# Fitting a minibinder to a bacterial phosphatase

The surface this binder covers on bacterial D,D-heptose 1,7-bisphosphate phosphatase centres on a helix, where exposed hydrophobic side chains sit among charged and polar ones. A short strand and several loops lie nearby.

Target sequence: MKVVFVDRDGTLSLEGGYCHPHDFQLAPWAAEGIRLLNQHGLPVIIVTNQTGIAHGRFTVKELLCCFARMIMELSQQNAFLEGMLFQAARDLNLTIRDCFMVGDAGYSDMRAGSAAGCKTVLVLTGWGKSSLLQYREDWANIEPDKIVETFLDAAKWIVSAVPKQLLTTPSSTRIIEL

Starting 70-residue minibinder: MRRELPLRLLRKKGGKAKSPDKDFDDETVTLTLTFDDDGRVASVTVTIDDDDDDDDTVTITPDTDYRDIR

Folding the sequences together gives this model.
């Protein structure tokens, strides 16, 4: 089954980099993009590295309550997540050939997706433009499979690139935490 | 309707902070979702299950001001 892994900050929101959980806001098109992937039978899993907990900038409770609100907001637009991973994308431990990684950061998201065998999509929100310009050398050996302006554009490209999937759900909702 | 989304959150102590417990706790986090008749999420309950049995639980609904949660 093909899965779409998506970075949160700068991909599902407009601003990349560090964001306190209370300040996080979905971009206006994020739910539409997730819904397109859902309707195409592609599960969406958020991958996020929340180092603010380790640095004492916010609590686990604050972070998880923010994610809970995000889940509710998405559902109000008929968009649903399959899961969330609270670690660096490079720590994916599944055989995920032909899965997708969507993110705004070349050094992290694109490297992690490429190393995991994903097809990679760079969005130009958040850090995407600077990843291609000022910081291209940090990941010079990696080429994204697609570069698009926004996460919604990434969702549109992905649904055009793969056959529609039928969801088989013996255990239909599972959060993968590593 | 109710669905549970079990999460596992590994928390390591900061490399510089001293801790009397040398092993990091393996906190289990559960997001319990309830759904309305339209299939939308009506509530999410966050449960943090520490080894010490003092569960910390917060329920979020569309009317919750999550900015007051600390």
């Amino acid at each position: 089954m093909k899965v779409v892994f998506v970075d949160r900050d700068g991909t599902l929101s407009l601003e990349g980099g560090y964001c306190h959980p209370h300040d996080f806001q979905l971009a206006p098109w994020a739910a539409e993009g997730i819904r397109l992937l859902n309707q195409h039978g592609l599960p969406v899993i958020i991958v996020t590295n929340q180092t603010g907990i380790a640095h004492g900038r916010f609590t686990v409770k604050e972070l998880l309550c923010c994610f809970a609100r995000m889940i509710m907001e998405l559902s109000q637009q008929n968009a649903f997540l399959e899961g969330m991973l609270f670690q660096a994308a490079r720590d994916l431990n599944l055989t995920i050939r032909d899965c997708f990684m969507v993110g705004d950061a070349g050094y992290s998201d694109m490297r992690a997706g490429s190393a995991a065998g994903c097809k990679t999509v760079l969005v130009l929100t958040g850090w995407g433009k600077s990843s291609l310009l000022q910081y291209r050398e940090d990941w010079a050996n990696i080429e994204p499979d697609k570069i698009v302006e926004t996460f919604l554009d990434a969702a549109k490209w992905i649904v055009s690139a793969v056959p529609k999937q039928l969801l088989t759900t013996p255990s239909s909702t599972r959060i993968i935490e590593l | 309707m109710r669905r549970e989304l079990p999460l596992r959150l590994l928390r390591k102590k900061g490399g510089k902070a001293k801790s009397p417990d040398k092993d990091f706790d393996d906190e289990t986090v559960t997001l319990t979702l309830t759904f309305d008749d339209d299939g939308r999420v009506a509530s999410v309950t966050v449960t943090i299950d520490d080894d010490d049995d003092d569960d910390d639980t917060v329920t979020i609904t569309p009317d919750t001001d999550y900015r007051d949660i600390r």

At the start, binder strand residues V29, V44, V46, I48, V58 and I60 lie against the target helix, covering K61, L64, C65, A68 and M72. Each step edits the best design so far. All structures and effects on binding here are computed, not measured.

## Step 1: R40F/I48V/D56N/I60V

Claim: R40F/I48V/D56N/I60V binds better than the starting design. Agree or disagree?

Prediction: disagree; it binds worse.

Binder I48 and I60 rest on the target helix, D56 forms a salt bridge with target K61, and R40 hydrogen-bonds to the backbone of target Q76. Shortening both isoleucines and removing both charges probably weakens several holds at once, but the variant cannot be placed reliably.

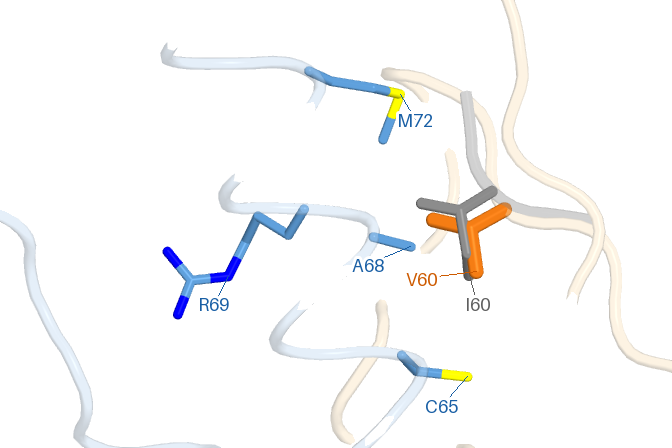
I60V near target C65, A68, R69 and M72, with the old side chain gray, the new one orange and target residues blue. In every panel, a dashed line is a polar contact in that particular model; the description keeps to bonds found in a majority of the models.

## Step 2: R3K/L7N/V41A/R70M

True or false: R3K/L7N/V41A/R70M strengthens binding?

Prediction: false; binding gets weaker.

Binder loop residue V41 sits against target M72 and S75, while binder R70 pairs with target E62. Alanine offers less surface, and methionine cannot form a salt bridge. Either could matter, though there is no dependable pose to check.

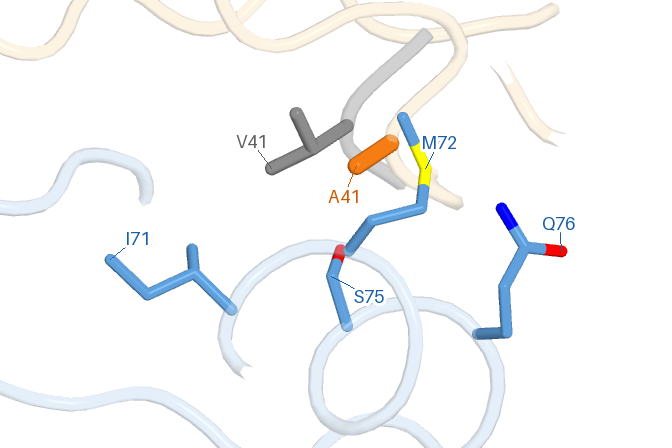
V41A beside target I71, M72, S75 and Q76.

## Step 3: R8K/V41E

Suppose we swap in R8K/V41E. Is that an upgrade?

Prediction: no, a downgrade.

R8K keeps the positive charge that lay against target E177, whereas V41E puts an acid where valine met target M72. The latter looks more disruptive, but the new pose is uncertain. The starting design stays.

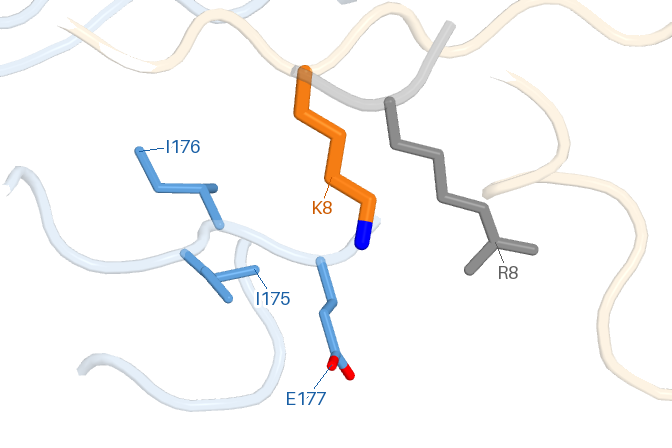
R8K beside target I175, I176 and E177.

## Step 4: V29L/V58T

Does V29L/V58T raise binding?

Prediction: it does, and both edits carry forward.

Both positions lie in binder strands. The longer L29 keeps target L64 and also reaches V60, while T58 offers a hydroxyl that hydrogen-bonds to target K61. The pose shifts too, bringing binder R3 into a salt bridge with target E82 and binder P6 into a backbone hydrogen bond with target M84, so the gain may be partly indirect.

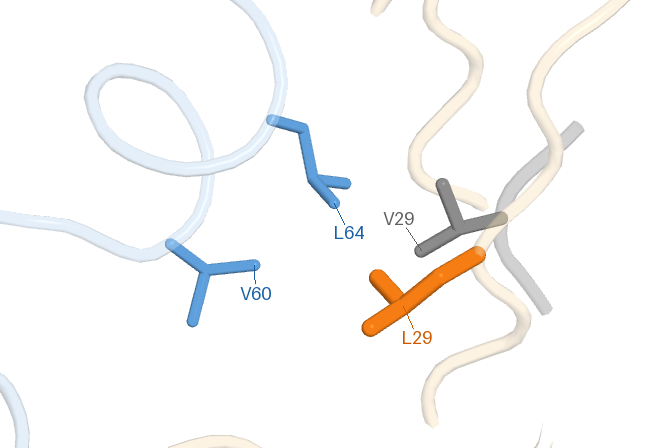
V29L beside target V60 and L64.

## Step 5: K13E/V44D

Claim: K13E/V44D beats the best design so far. Agree or disagree?

Prediction: disagree; it binds far worse.

Binder V44 faces A68 on the target helix, whose methyl group cannot compensate for burying an aspartate. K13E also reverses a loop charge beside target N93. The buried acid is the likelier cause, although no clear binding mode emerges.

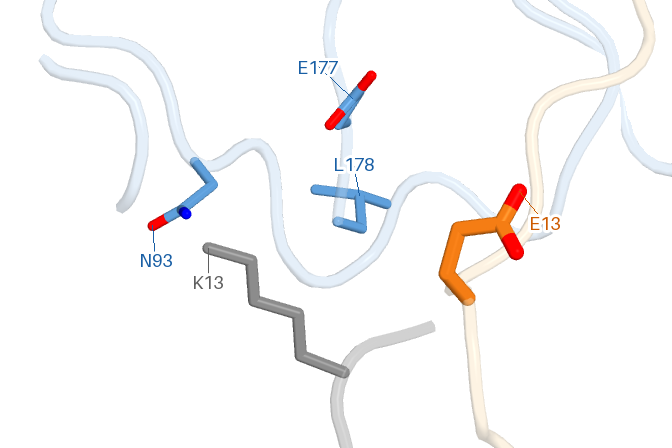
K13E laid onto the earlier design's pose, near target N93, E177 and L178.

## Step 6: E4P/Y66F

True or false: E4P/Y66F strengthens binding?

Prediction: true, binding improves, and both edits stay.

In a binder loop, F66 gives up tyrosine's hydrogen bond to the backbone of target H22, but still touches H22 and R69 and adds P21. A plain aromatic ring may suit that patch better. Binder position 4 makes no lasting contact either way, though proline could help by stiffening its loop.

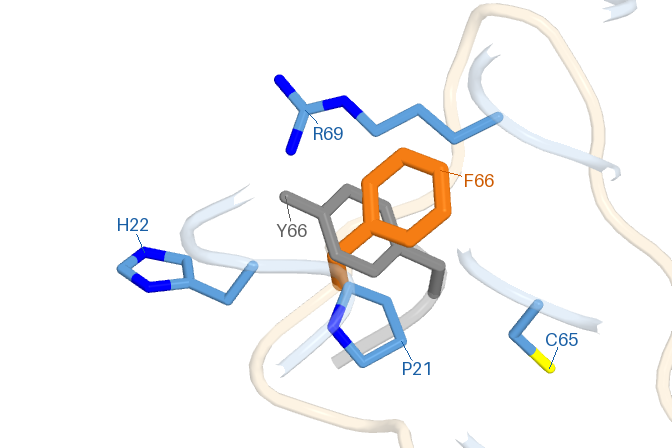
Y66F among target P21, H22, C65 and R69.

## Step 7: L5I/P6A/L7F

Would swapping in L5I/P6A/L7F be an upgrade?

Prediction: yes, an upgrade, and all three edits are kept.

On the binder's first strand, L7 touched target M84; the larger F7 spreads across I71, L81, E82, G83 and M84. Binder A6, which has the backbone NH that proline lacks, hydrogen-bonds to the backbone of target S172, a residue that binder I5 only grazes. The ring and the new bond may both contribute.

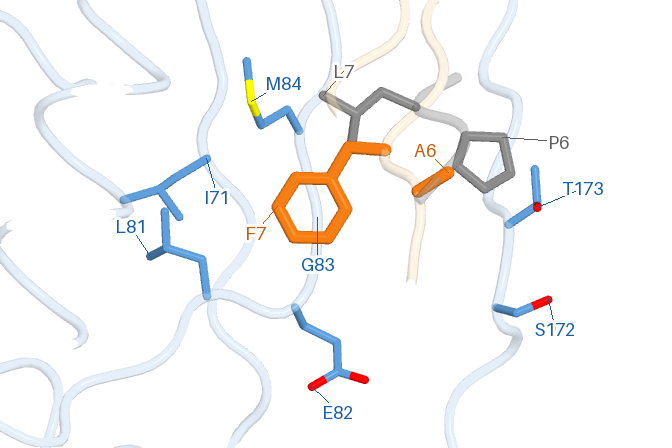
L7F and P6A with target I71, L81, E82, G83, M84 and S172.

## Step 8: D25L/A42V

Does D25L/A42V raise binding?

Prediction: it doesn't; it lowers it sharply.

Binder loop position 25 has no consistent target partner, and strand position 42 only brushes target M72, before and after. Elsewhere, binder F7 loses target L81 and E82 while other residues gain helix contacts. These changes do not explain so large a drop.

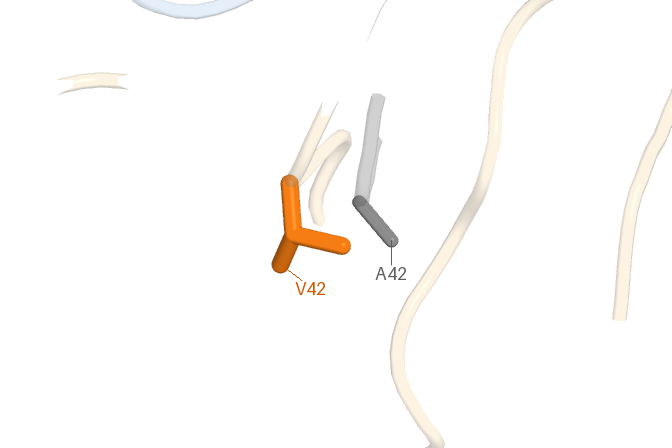
A42V, with no target residue close enough to draw.

## Step 9: T57V/P62E

Claim: T57V/P62E makes a better binder. Agree or disagree?

Prediction: disagree; it binds much worse.

Binder P62 rested on target M72, whereas E62 hydrogen-bonds to target Q76. Binder position 57 stays out of the interface. The new bond may not repay the loss of proline's packing and rigidity, especially as binder F7 also loses target I71.

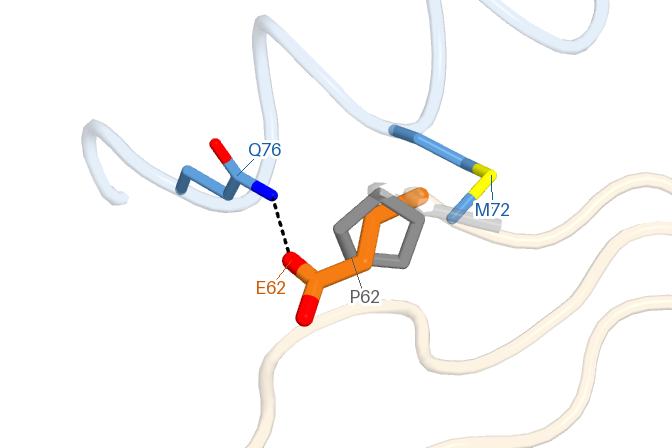
P62E beside target M72 and Q76.

## Step 10: R2P/L10V/K16E/P20T

True or false: R2P/L10V/K16E/P20T strengthens binding?

Prediction: true, binding improves, and all four edits carry forward.

None of the new side chains grips the target, but the pose shifts. Binder I5 now pairs backbone to backbone with target F86. Binder F7 moves to target L64, leaving the target's I71, L81 and E82 to binder L9. A better fit along the target strand plausibly explains the gain, though no single edit can be credited.

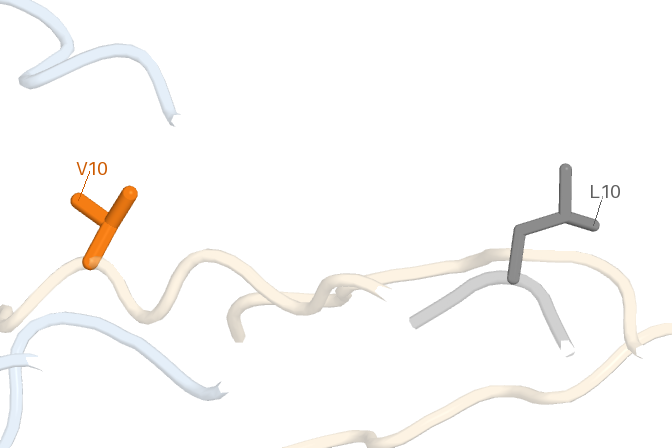
L10V, with the old binder laid onto the new pose and no target residue close enough to draw.

## Step 11: L9K/R40H

Suppose we swap in L9K/R40H. Is that an upgrade?

Prediction: no, a large downgrade.

Binder L9 covered target I71 and L81 and bonded to the backbone of E82. Lysine merely skims E82, and binder I5 and F7 lose holds on target F86 as the pose moves. Binder H40 retains a hydrogen bond to target N78, which points to the charge on a hydrophobic patch as the likelier problem.

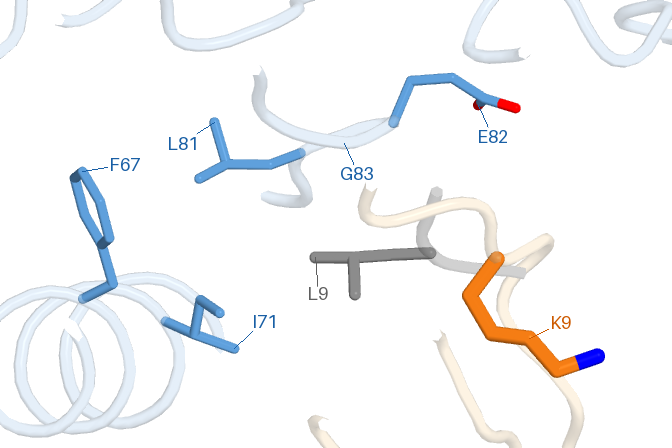
L9K near target F67, I71, L81, E82 and G83.

## Step 12: A6I/V41D/D56E/I60F

Does A6I/V41D/D56E/I60F raise binding?

Prediction: it doesn't; it lowers it greatly.

V41D brings a charge to where valine met target I71 and S75, and I60F may crowd target C65 and A68. D56E lengthens the partner of target K61, while A6I adds bulk near the target strand. Without a trustworthy pose, these remain possibilities.

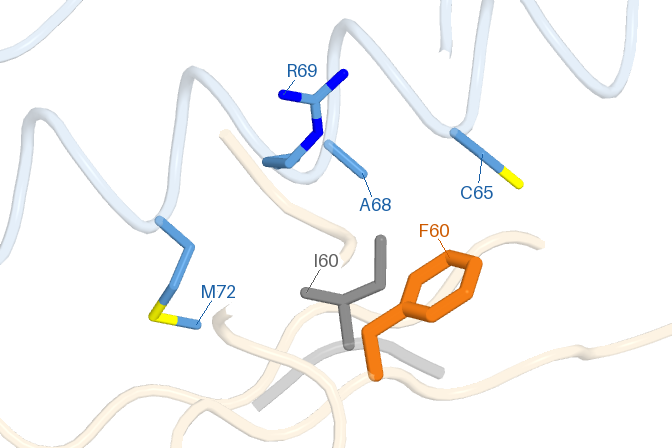
I60F laid onto the earlier design's pose, near target C65, A68, R69 and M72.

## Step 13: I5W/R40L/V41S

Claim: I5W/R40L/V41S beats the best design so far. Agree or disagree?

Prediction: disagree; it binds far worse.

Tryptophan may be too bulky where binder I5 met target F86. Leucine cannot replace the side-chain hydrogen bonding of binder R40 to target N78, and serine lacks the hydrophobic surface of binder V41. The variant's placement is unresolved, and so is the blame.

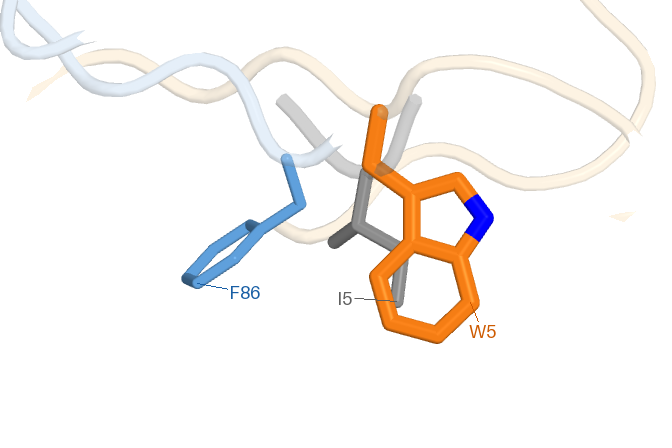
I5W beside target F86.

## Step 14: I5F/K22R

True or false: I5F/K22R strengthens binding?

Prediction: true, binding improves, and both edits are kept.

Binder F5 preserves the packing and backbone bond with target F86 and extends to Q50, while neighbouring binder A6 settles against target L85. Binder position 22 has no stable contact, so the flat ring's extra reach is the more plausible cause, though it is not tested alone.

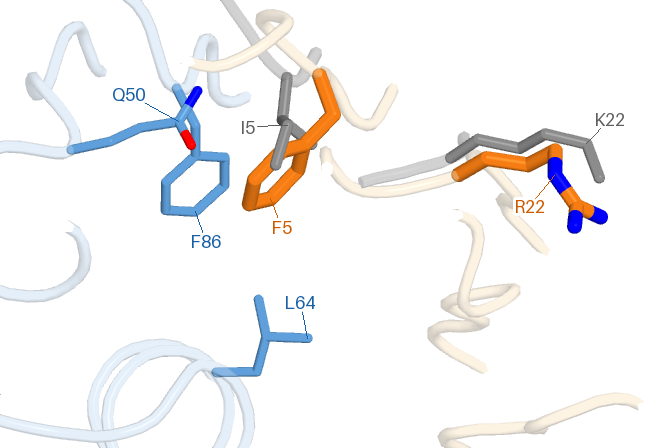
I5F and K22R, with target Q50, L64 and F86.

## Step 15: P2H/F5N/L29I/P62I

Would swapping in P2H/F5N/L29I/P62I be an upgrade?

Prediction: no, a steep downgrade.

Binder N5 keeps the backbone bond to target F86 but loses the ring's packing, and binder I29 no longer reaches target V60. In the shifted pose, binder H2 sits free and binder I62 finds target C65, A68 and R69. Those new helix contacts apparently cannot offset the losses.

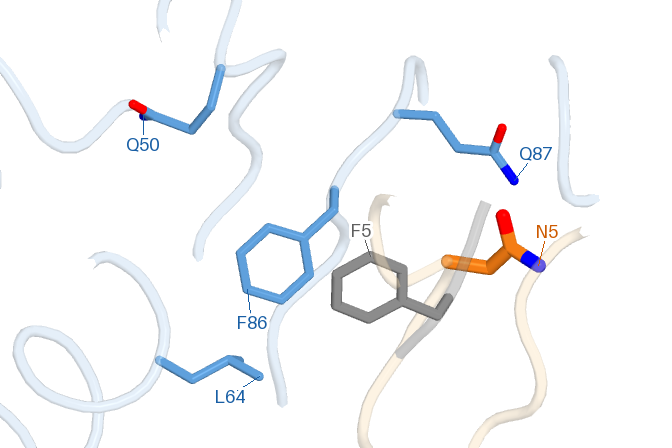
F5N near target Q50, L64, F86 and Q87.

## Step 16: R11Y/I60D

Does R11Y/I60D raise binding?

Prediction: it doesn't; binding falls a long way.

Binder R11 lay against target F80, and binder I60 against target A68. Tyrosine could reasonably suit an aromatic neighbour, so suspicion falls on the aspartate facing a nonpolar part of the helix. No reliable pose is available to confirm this.

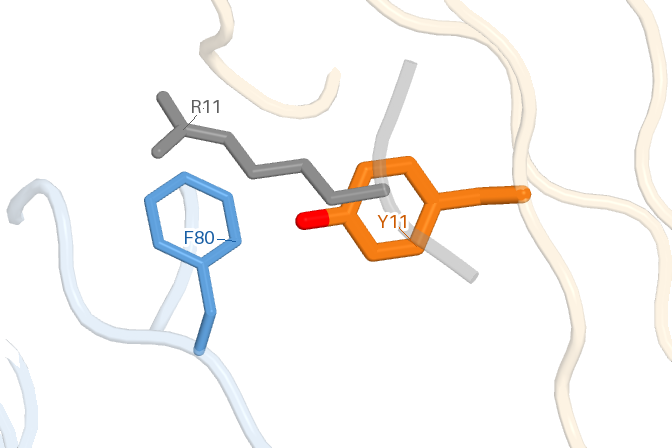
R11Y laid onto the earlier design's pose, beside target F80.

## Step 17: P4Y/F7T/D56W/I69V

Claim: P4Y/F7T/D56W/I69V makes a better binder. Agree or disagree?

Prediction: disagree; it binds far worse.

F7T keeps the backbone bond to target M84 but gives up packing against L64, M84 and F86. D56W removes the salt bridge to target K61, and I69V loses a backbone bond to target H20. Together these probably outweigh the new reach of binder Y4 to target F86 and L178.

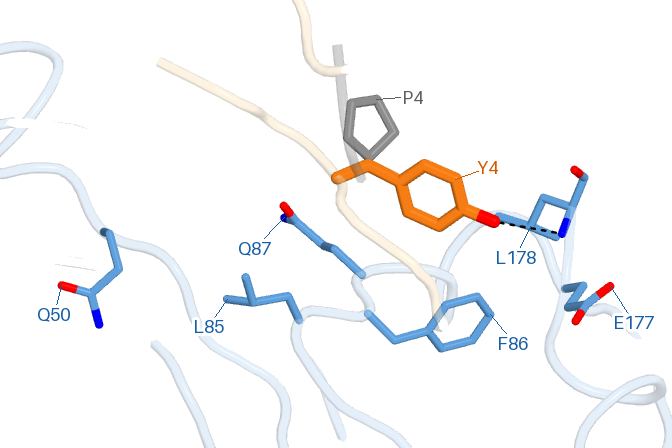
P4Y near target Q50, F86, Q87 and L178.

## What this target wants from a binder

The best design overall comes from step 14 and combines the edits of steps 4, 6, 7, 10 and 14. It is predicted to bind far better than the start, with a confidently modelled interface.

Final sequence: MPRPFAFRLVRKKGGEAKSTDRDFDDETLTLTLTFDDDGRVASVTVTIDDDDDDDDTTTITPDTDFRDIR

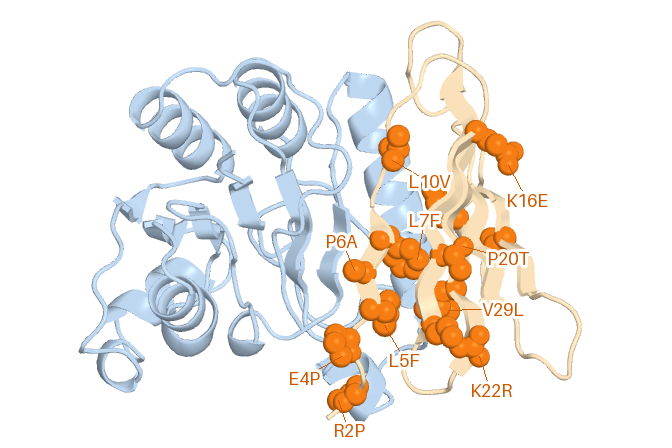
The whole final complex, target pale blue and binder pale orange, with side chains that differ from the start as orange spheres.

Along the target strand and its adjoining loop, the predictions favor backbone pairing supported by hydrophobic side chains. Binder F5, F7 and L9 bond to the backbones of target F86, M84 and E82, respectively, while covering nearby nonpolar surface.

On the target helix, they favor medium-sized aliphatic residues: binder L29 over target V60 and L64, and binder V44, V46 and I60 across target L64, C65, A68 and I71. Binder V41 and P62 are worth keeping near target S75 and M72. Polar groups suit places with a partner, as binder D56 and T58 have in target K61, and binder F66 supplies a ring for target P21, H22 and R69.

The predictions disfavor variants with charges at binder positions 9, 41, 44, 60 or 62, or small polar residues at 5 and 7, even when backbone bonds survive. Bulk is no guarantee either, since designs with binder W5 or F60 fare poorly. Every edit comes with others, so each of these preferences is an inference.